# Fitting a minibinder to glutaredoxin-S14

Our surface is a patch of leucine, valine and methionine side chains, spread across helices and neighbouring strands and bordered by mostly acidic and polar residues. It belongs to chloroplastic monothiol glutaredoxin-S14 from Arabidopsis thaliana.

Here is the target: ASALTPQLKDTLEKLVNSEKVVLFMKGTRDFPMCGFSNTVVQILKNLNVPFEDVNILENEMLRQGLKEYSNWPTFPQLYIGGEFFGGCDITLEAFKTGELQEEVEKAMCS

And our starting binder, 63 residues long: NEKEEKVEEIIKRKEKYFIRKAKKLIKLSKKRGMSLEFLKILIEIAFINAMHQMMDEIEEVLQ

Every structure and binding effect we discuss is a computational prediction, with no experimental measurement behind it.

The binder's second helix lays Phe38, Ile41, Leu42, Ile45 and Ile48 across the patch, which includes target Leu15, Val22, Val54, Met61 and Leu62. From the first helix, Lys21, Lys24 and Arg32 form salt bridges with the acidic border. All mutations are in the binder.

## Glu37→Leu, Phe38→Glu and Ile45→Leu

Computed against the starting design, these mutations are strongly negative for binding, and no reliable pose emerges. Phe38 originally covers target Leu15, Val22 and Val54, beside Glu19 and Glu52. A carboxylate plausibly suits neither the greasy nor the acidic neighbours, though the other mutations may contribute. We keep the start.

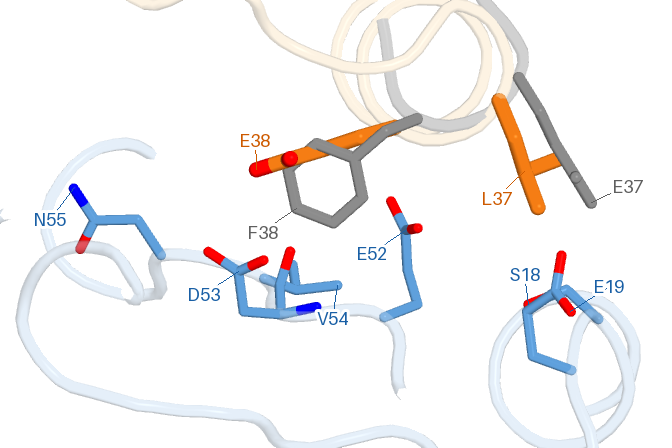
Phe38→Glu and Glu37→Leu near target Ser18, Glu19 and Glu52, with the old binder overlaid on the new pose, old side chains gray, new ones orange and target residues blue. Dashes in these pictures mark polar contacts in a single prediction; the discussion ignores those that don't recur across predictions.

## Arg32→Asn, Ile45→Val and Ile48→Tyr

Judged against the start, this trio confers greatly diminished predicted binding, and we drop it. The binder's placement becomes uncertain. Asparagine cannot reproduce Arg32's salt bridges to target Glu52 and Asp53, and resizing both isoleucines may spoil the fit around target Thr11.

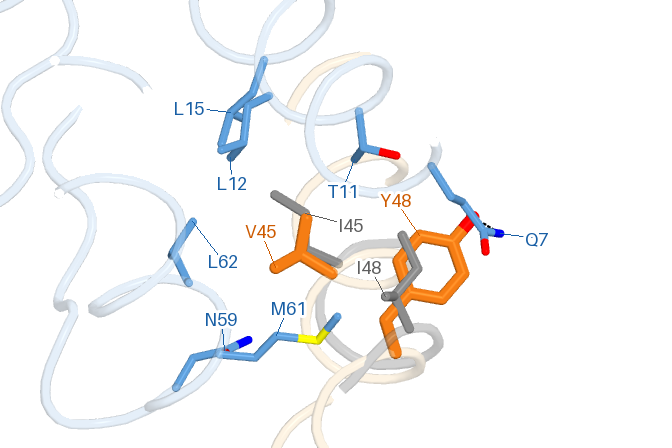
Ile45→Val and Ile48→Tyr with target Gln7, Thr11, Met61 and Leu62.

## Glu44→Ala

The prediction for Glu44→Ala is impaired binding. Glutamate, on the second helix, hydrogen-bonds to target Thr11 and pairs with target Lys14, whereas alanine only grazes Thr11. Those polar contacts appear useful, and Glu44 stays.

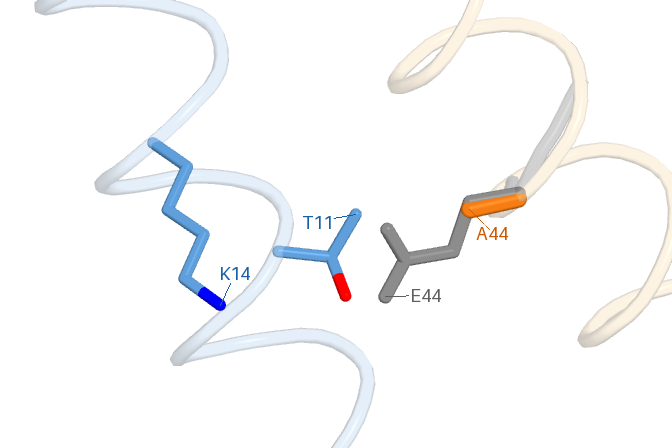
Glu44→Ala beside target Thr11 and Lys14.

## Glu37→Arg and Gln53→Met

This variant is expected to bind about as strongly as the start. Either side chain at position 37 rests on target Ser18, and neither at 53 holds a lasting contact, which may explain the indifference. We adopt neither mutation here.

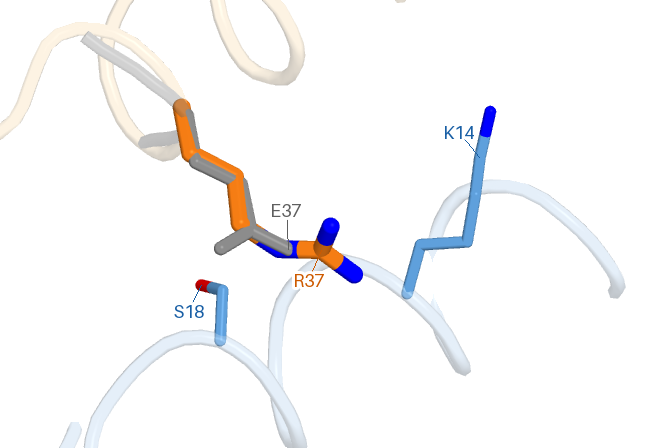
Glu37→Arg with target Lys14 and Ser18.

## Phe38→His, Ile48→Ser and Asn49→Thr

The computed effect of these three is strongly negative for binding, with no trustworthy pose. Histidine and serine put polar groups where hydrophobic side chains met target Leu15 and Met61, respectively, probably loosening the second helix at two points. We discard the variant.

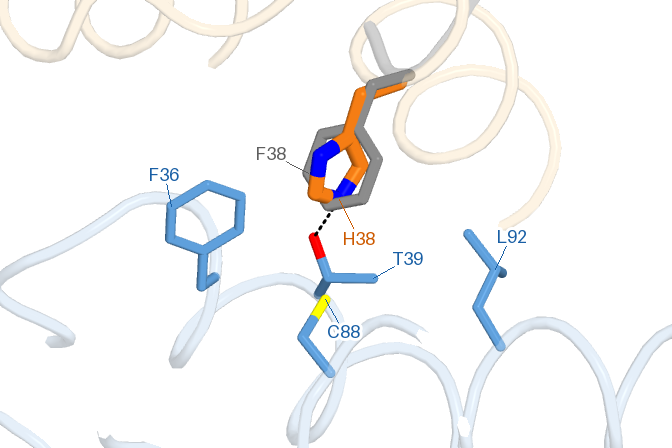
Phe38→His, with the old binder overlaid on the new pose and target Phe36, Thr39, Cys88 and Leu92 drawn.

## Ile41→Val and Ala46→Asn

Against the start, this pair confers diminished modelled binding. Valine still meets target Lys14 and Leu15 and adds Thr11, while position 46 still only brushes target Asn59. The cost may lie elsewhere, since binder Lys24 and Glu44 lose their salt bridges. Neither mutation stays.

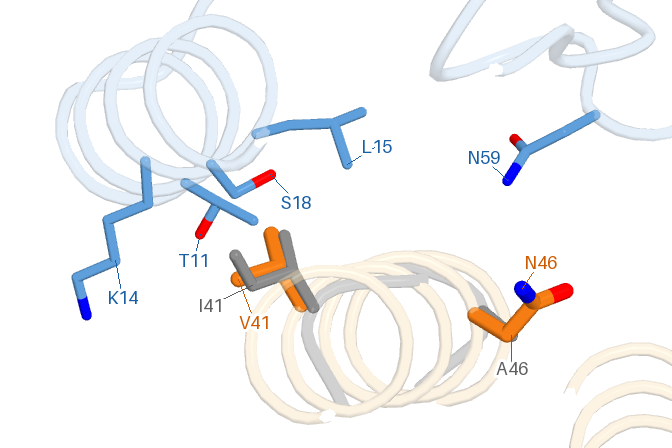
Ile41→Val and Ala46→Asn with target Thr11, Lys14, Leu15 and Asn59.

## Lys24→His

For Lys24→His, the calculation gives impaired binding. Histidine, shorter and mostly neutral, hardly reaches target Glu58, and the salt bridges from both positions 24 and 21 disappear. Reach and charge seem to matter here, and we keep lysine.

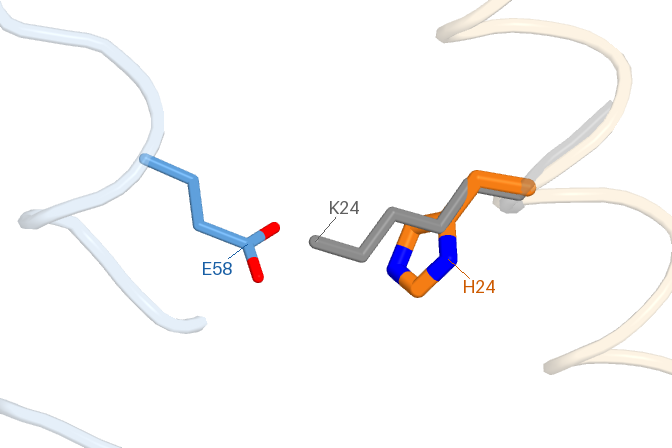
Lys24→His beside target Glu58.

## Arg32→Ser, Glu37→Ser and Phe38→Lys

This variant is predicted to bind far less strongly than the start and is set aside. Without a dependable pose, we can only infer why: serine forfeits Arg32's salt bridges, and lysine brings charge to the hydrophobic spot under Phe38.

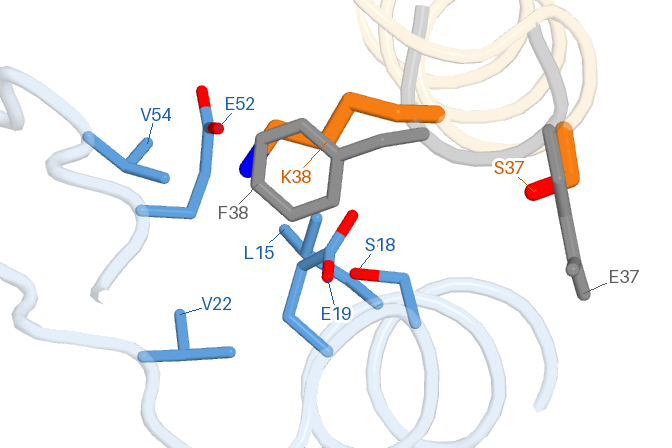
Phe38→Lys and Glu37→Ser with target Leu15, Ser18, Val22 and Val54.

## Lys24→Tyr, Glu37→Gln and Phe38→Val

Computed against the start, this set is also strongly negative for binding. Val38 keeps target Leu15 and Glu52 but misses Glu19, Val22 and Val54. Tyr24 trades the salt bridge with target Glu58 for a hydrogen bond, while Gln37 remains on target Ser18. Position 38 probably needs bulk as well as hydrophobicity, although it is not tested alone. The start remains the best design so far.

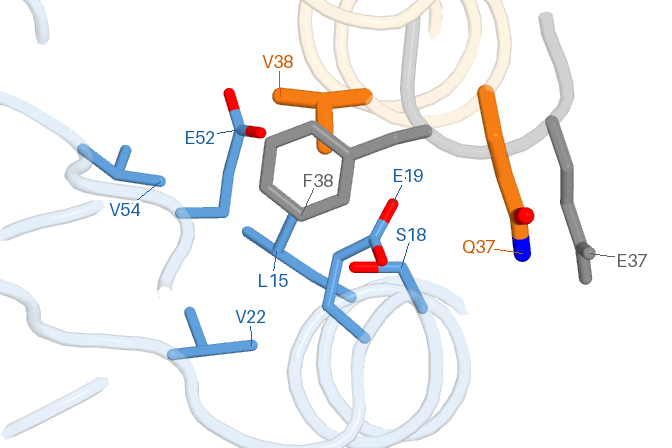
Phe38→Val and Glu37→Gln with target Leu15, Ser18, Val22 and Glu52.

## Asn49→Tyr

Judged against the start, Asn49→Tyr confers improved predicted binding, and we carry it forward. Both side chains, late in the second helix, lie against target Asn59 and Met61. The ring may cover them more fully, but the contacts alone do not explain the gain.

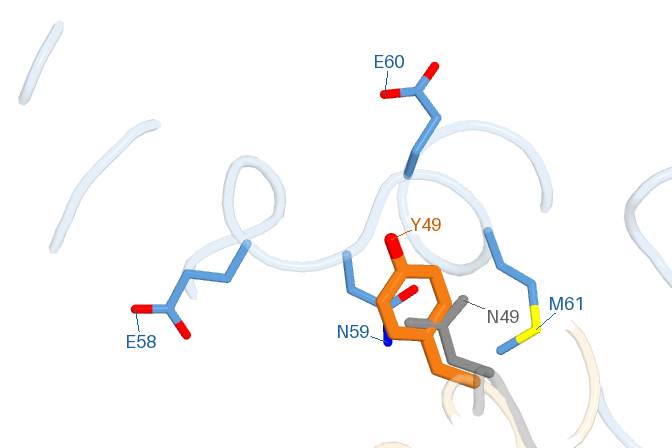
Asn49→Tyr with target Asn59, Glu60 and Met61.

## Glu37→Arg, Ile45→Leu and Ile48→Leu

The prediction for this trio is improved binding over the Tyr49 design. Arg37 adds a hydrogen bond to the backbone of target Ser18. Leu45 keeps target Thr11 and regains Leu62, a contact lost when Tyr49 arrived. Leu48 retains target Gln7 but leaves Thr11 and Met61. Leucine's different branching and preference for helices may help, though no single mutation can take the credit. All three go forward.

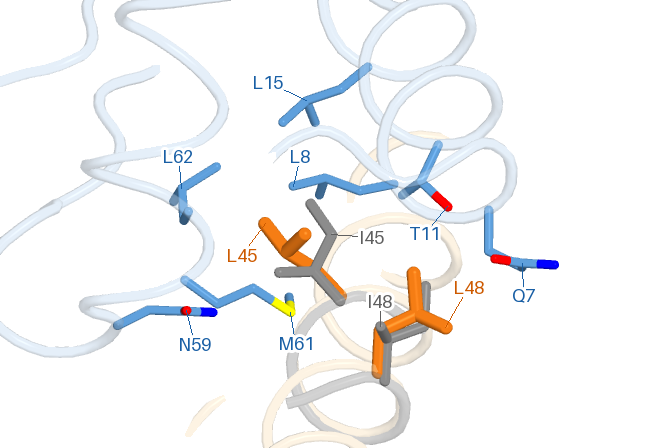
Ile45→Leu and Ile48→Leu with target Gln7, Thr11, Met61 and Leu62.

## Lys21→Met, Phe38→Trp and Tyr49→Asn

As modelled, this variant seems to bind less strongly than the best design so far, and we leave it behind. Met21 replaces a salt bridge to target Glu58 with packing, Trp38 picks up target Val22 and Val54, and Asn49 hydrogen-bonds to the backbone of target Met61. However, binder Arg32 and Ser35 lose their links to target Glu52 and Glu19, so the larger ring may disturb its neighbours.

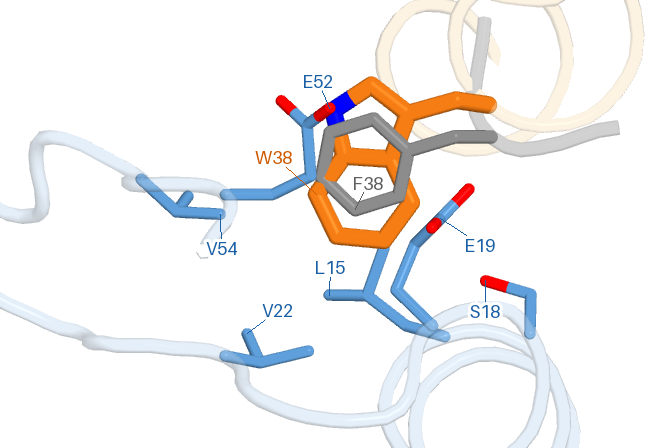
Phe38→Trp with target Leu15, Glu19, Val22, Glu52 and Val54.

## Met34→Lys, Ile41→Gln and His52→Trp

Computed against the best design so far, these mutations are negative for binding. Lys34, in the loop, gains a salt bridge to target Glu52 as binder Arg32 loses its own. Trp52, like histidine, sits on target Met61. Gln41 still touches target Lys14 and Leu15, but an amide is probably a poorer partner for leucine. We decline the set.

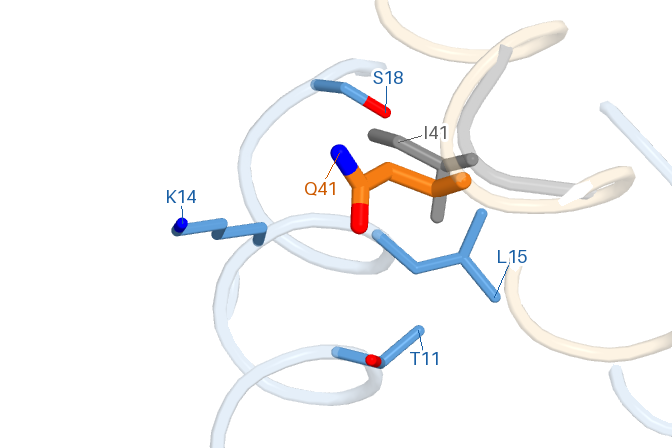
Ile41→Gln beside target Lys14 and Leu15.

## Arg37→His, Ile41→Val and Leu45→Thr

Judged against the best design so far, this combination confers sharply diminished predicted binding, and we drop it. No convincing pose remains. Shrinking positions 41 and 45, and making the latter polar, plausibly undermines packing on target Leu15 and Leu62.

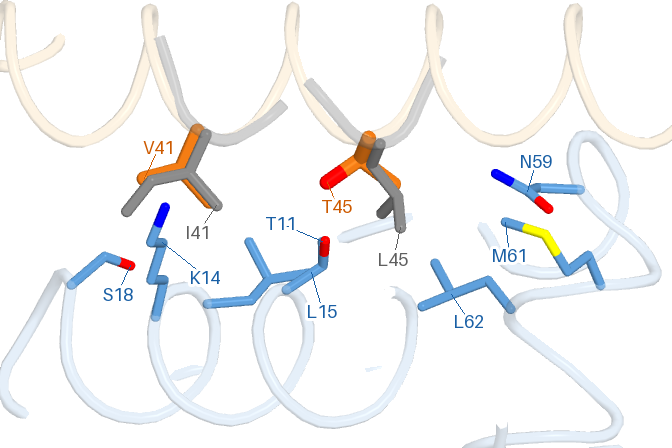
Leu45→Thr and Ile41→Val with target Thr11, Leu15 and Leu62.

## Ile41→Leu and His52→Trp

For this pair, the calculation gives improved binding, and both are kept. Position 41 still contacts target Lys14 and Leu15, and position 52 target Met61, while binder Glu44 loses its salt bridge. These contacts offer no clear explanation, though a snugger hydrophobic fit is possible.

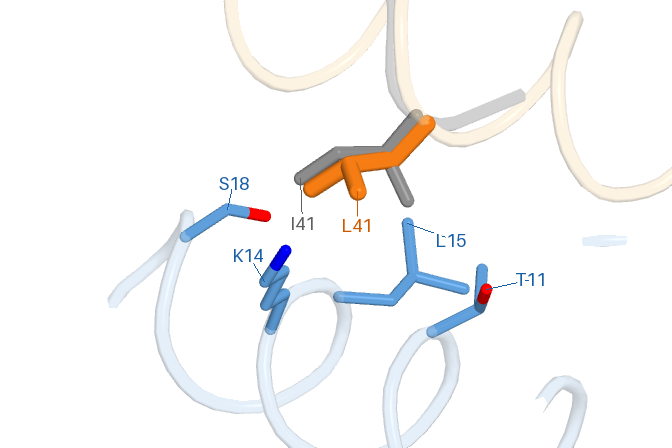
Ile41→Leu beside target Lys14 and Leu15.

## Lys21→Met, Leu36→Lys and Tyr49→Asn

This variant is expected to bind slightly more strongly than the best design so far, and we adopt it. Met21 exchanges its salt bridge for packing on target Glu58, which gains a salt bridge from binder Lys24 and a backbone hydrogen bond from binder Tyr17. Asn49 gives up target Glu60 but bonds to the backbone of target Met61. Position 36 has no stable contact before or after.

Met21 and Asn49 also appeared in the weaker Trp38 variant. That casts suspicion on Trp38, although the backgrounds differ.

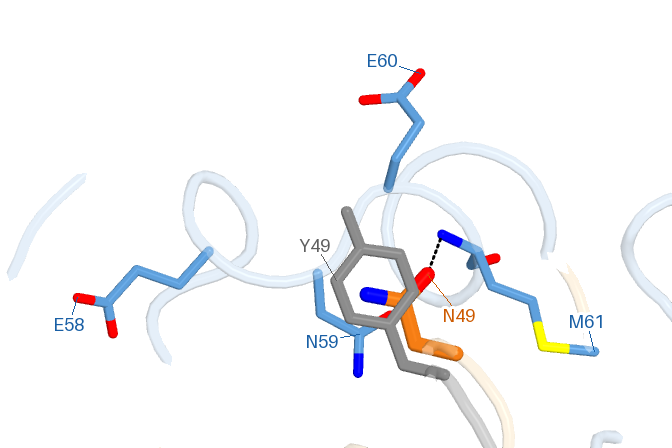
Tyr49→Asn with target Asn59, Glu60 and Met61.

## What this target wants

That last variant is the overall best, with a confidently modelled interface and far better predicted binding than the start. It carries Met21, Lys36, Arg37, Leu41, Leu45, Leu48 and Trp52.

Its sequence: NEKEEKVEEIIKRKEKYFIRMAKKLIKLSKKRGMSKRFLKLLIELAFLNAMWQMMDEIEEVLQ

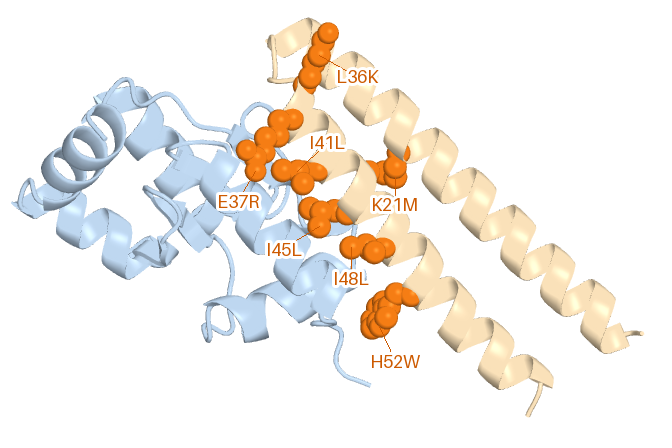
The final complex, with the target pale blue, the binder pale orange and side chains that differ from the start as orange spheres.

The predictions favor a hydrophobic helical face: phenylalanine at binder position 38 over target Leu15, Val22 and Val54, leucines at binder positions 41, 42, 45 and 48, and tryptophan at 52 against target Met61. Most of these preferences come from combined mutations, and Leu42 is never varied. Position 49 accommodates tyrosine or asparagine, depending on context.

Around that face, they favor Lys24 and Arg32 reaching the target's acidic border, and Glu44 hydrogen-bonding to target Thr11. They argue against shortening those side chains, replacing Phe38 with something charged, smaller or perhaps larger, and putting small or polar residues along the hydrophobic face.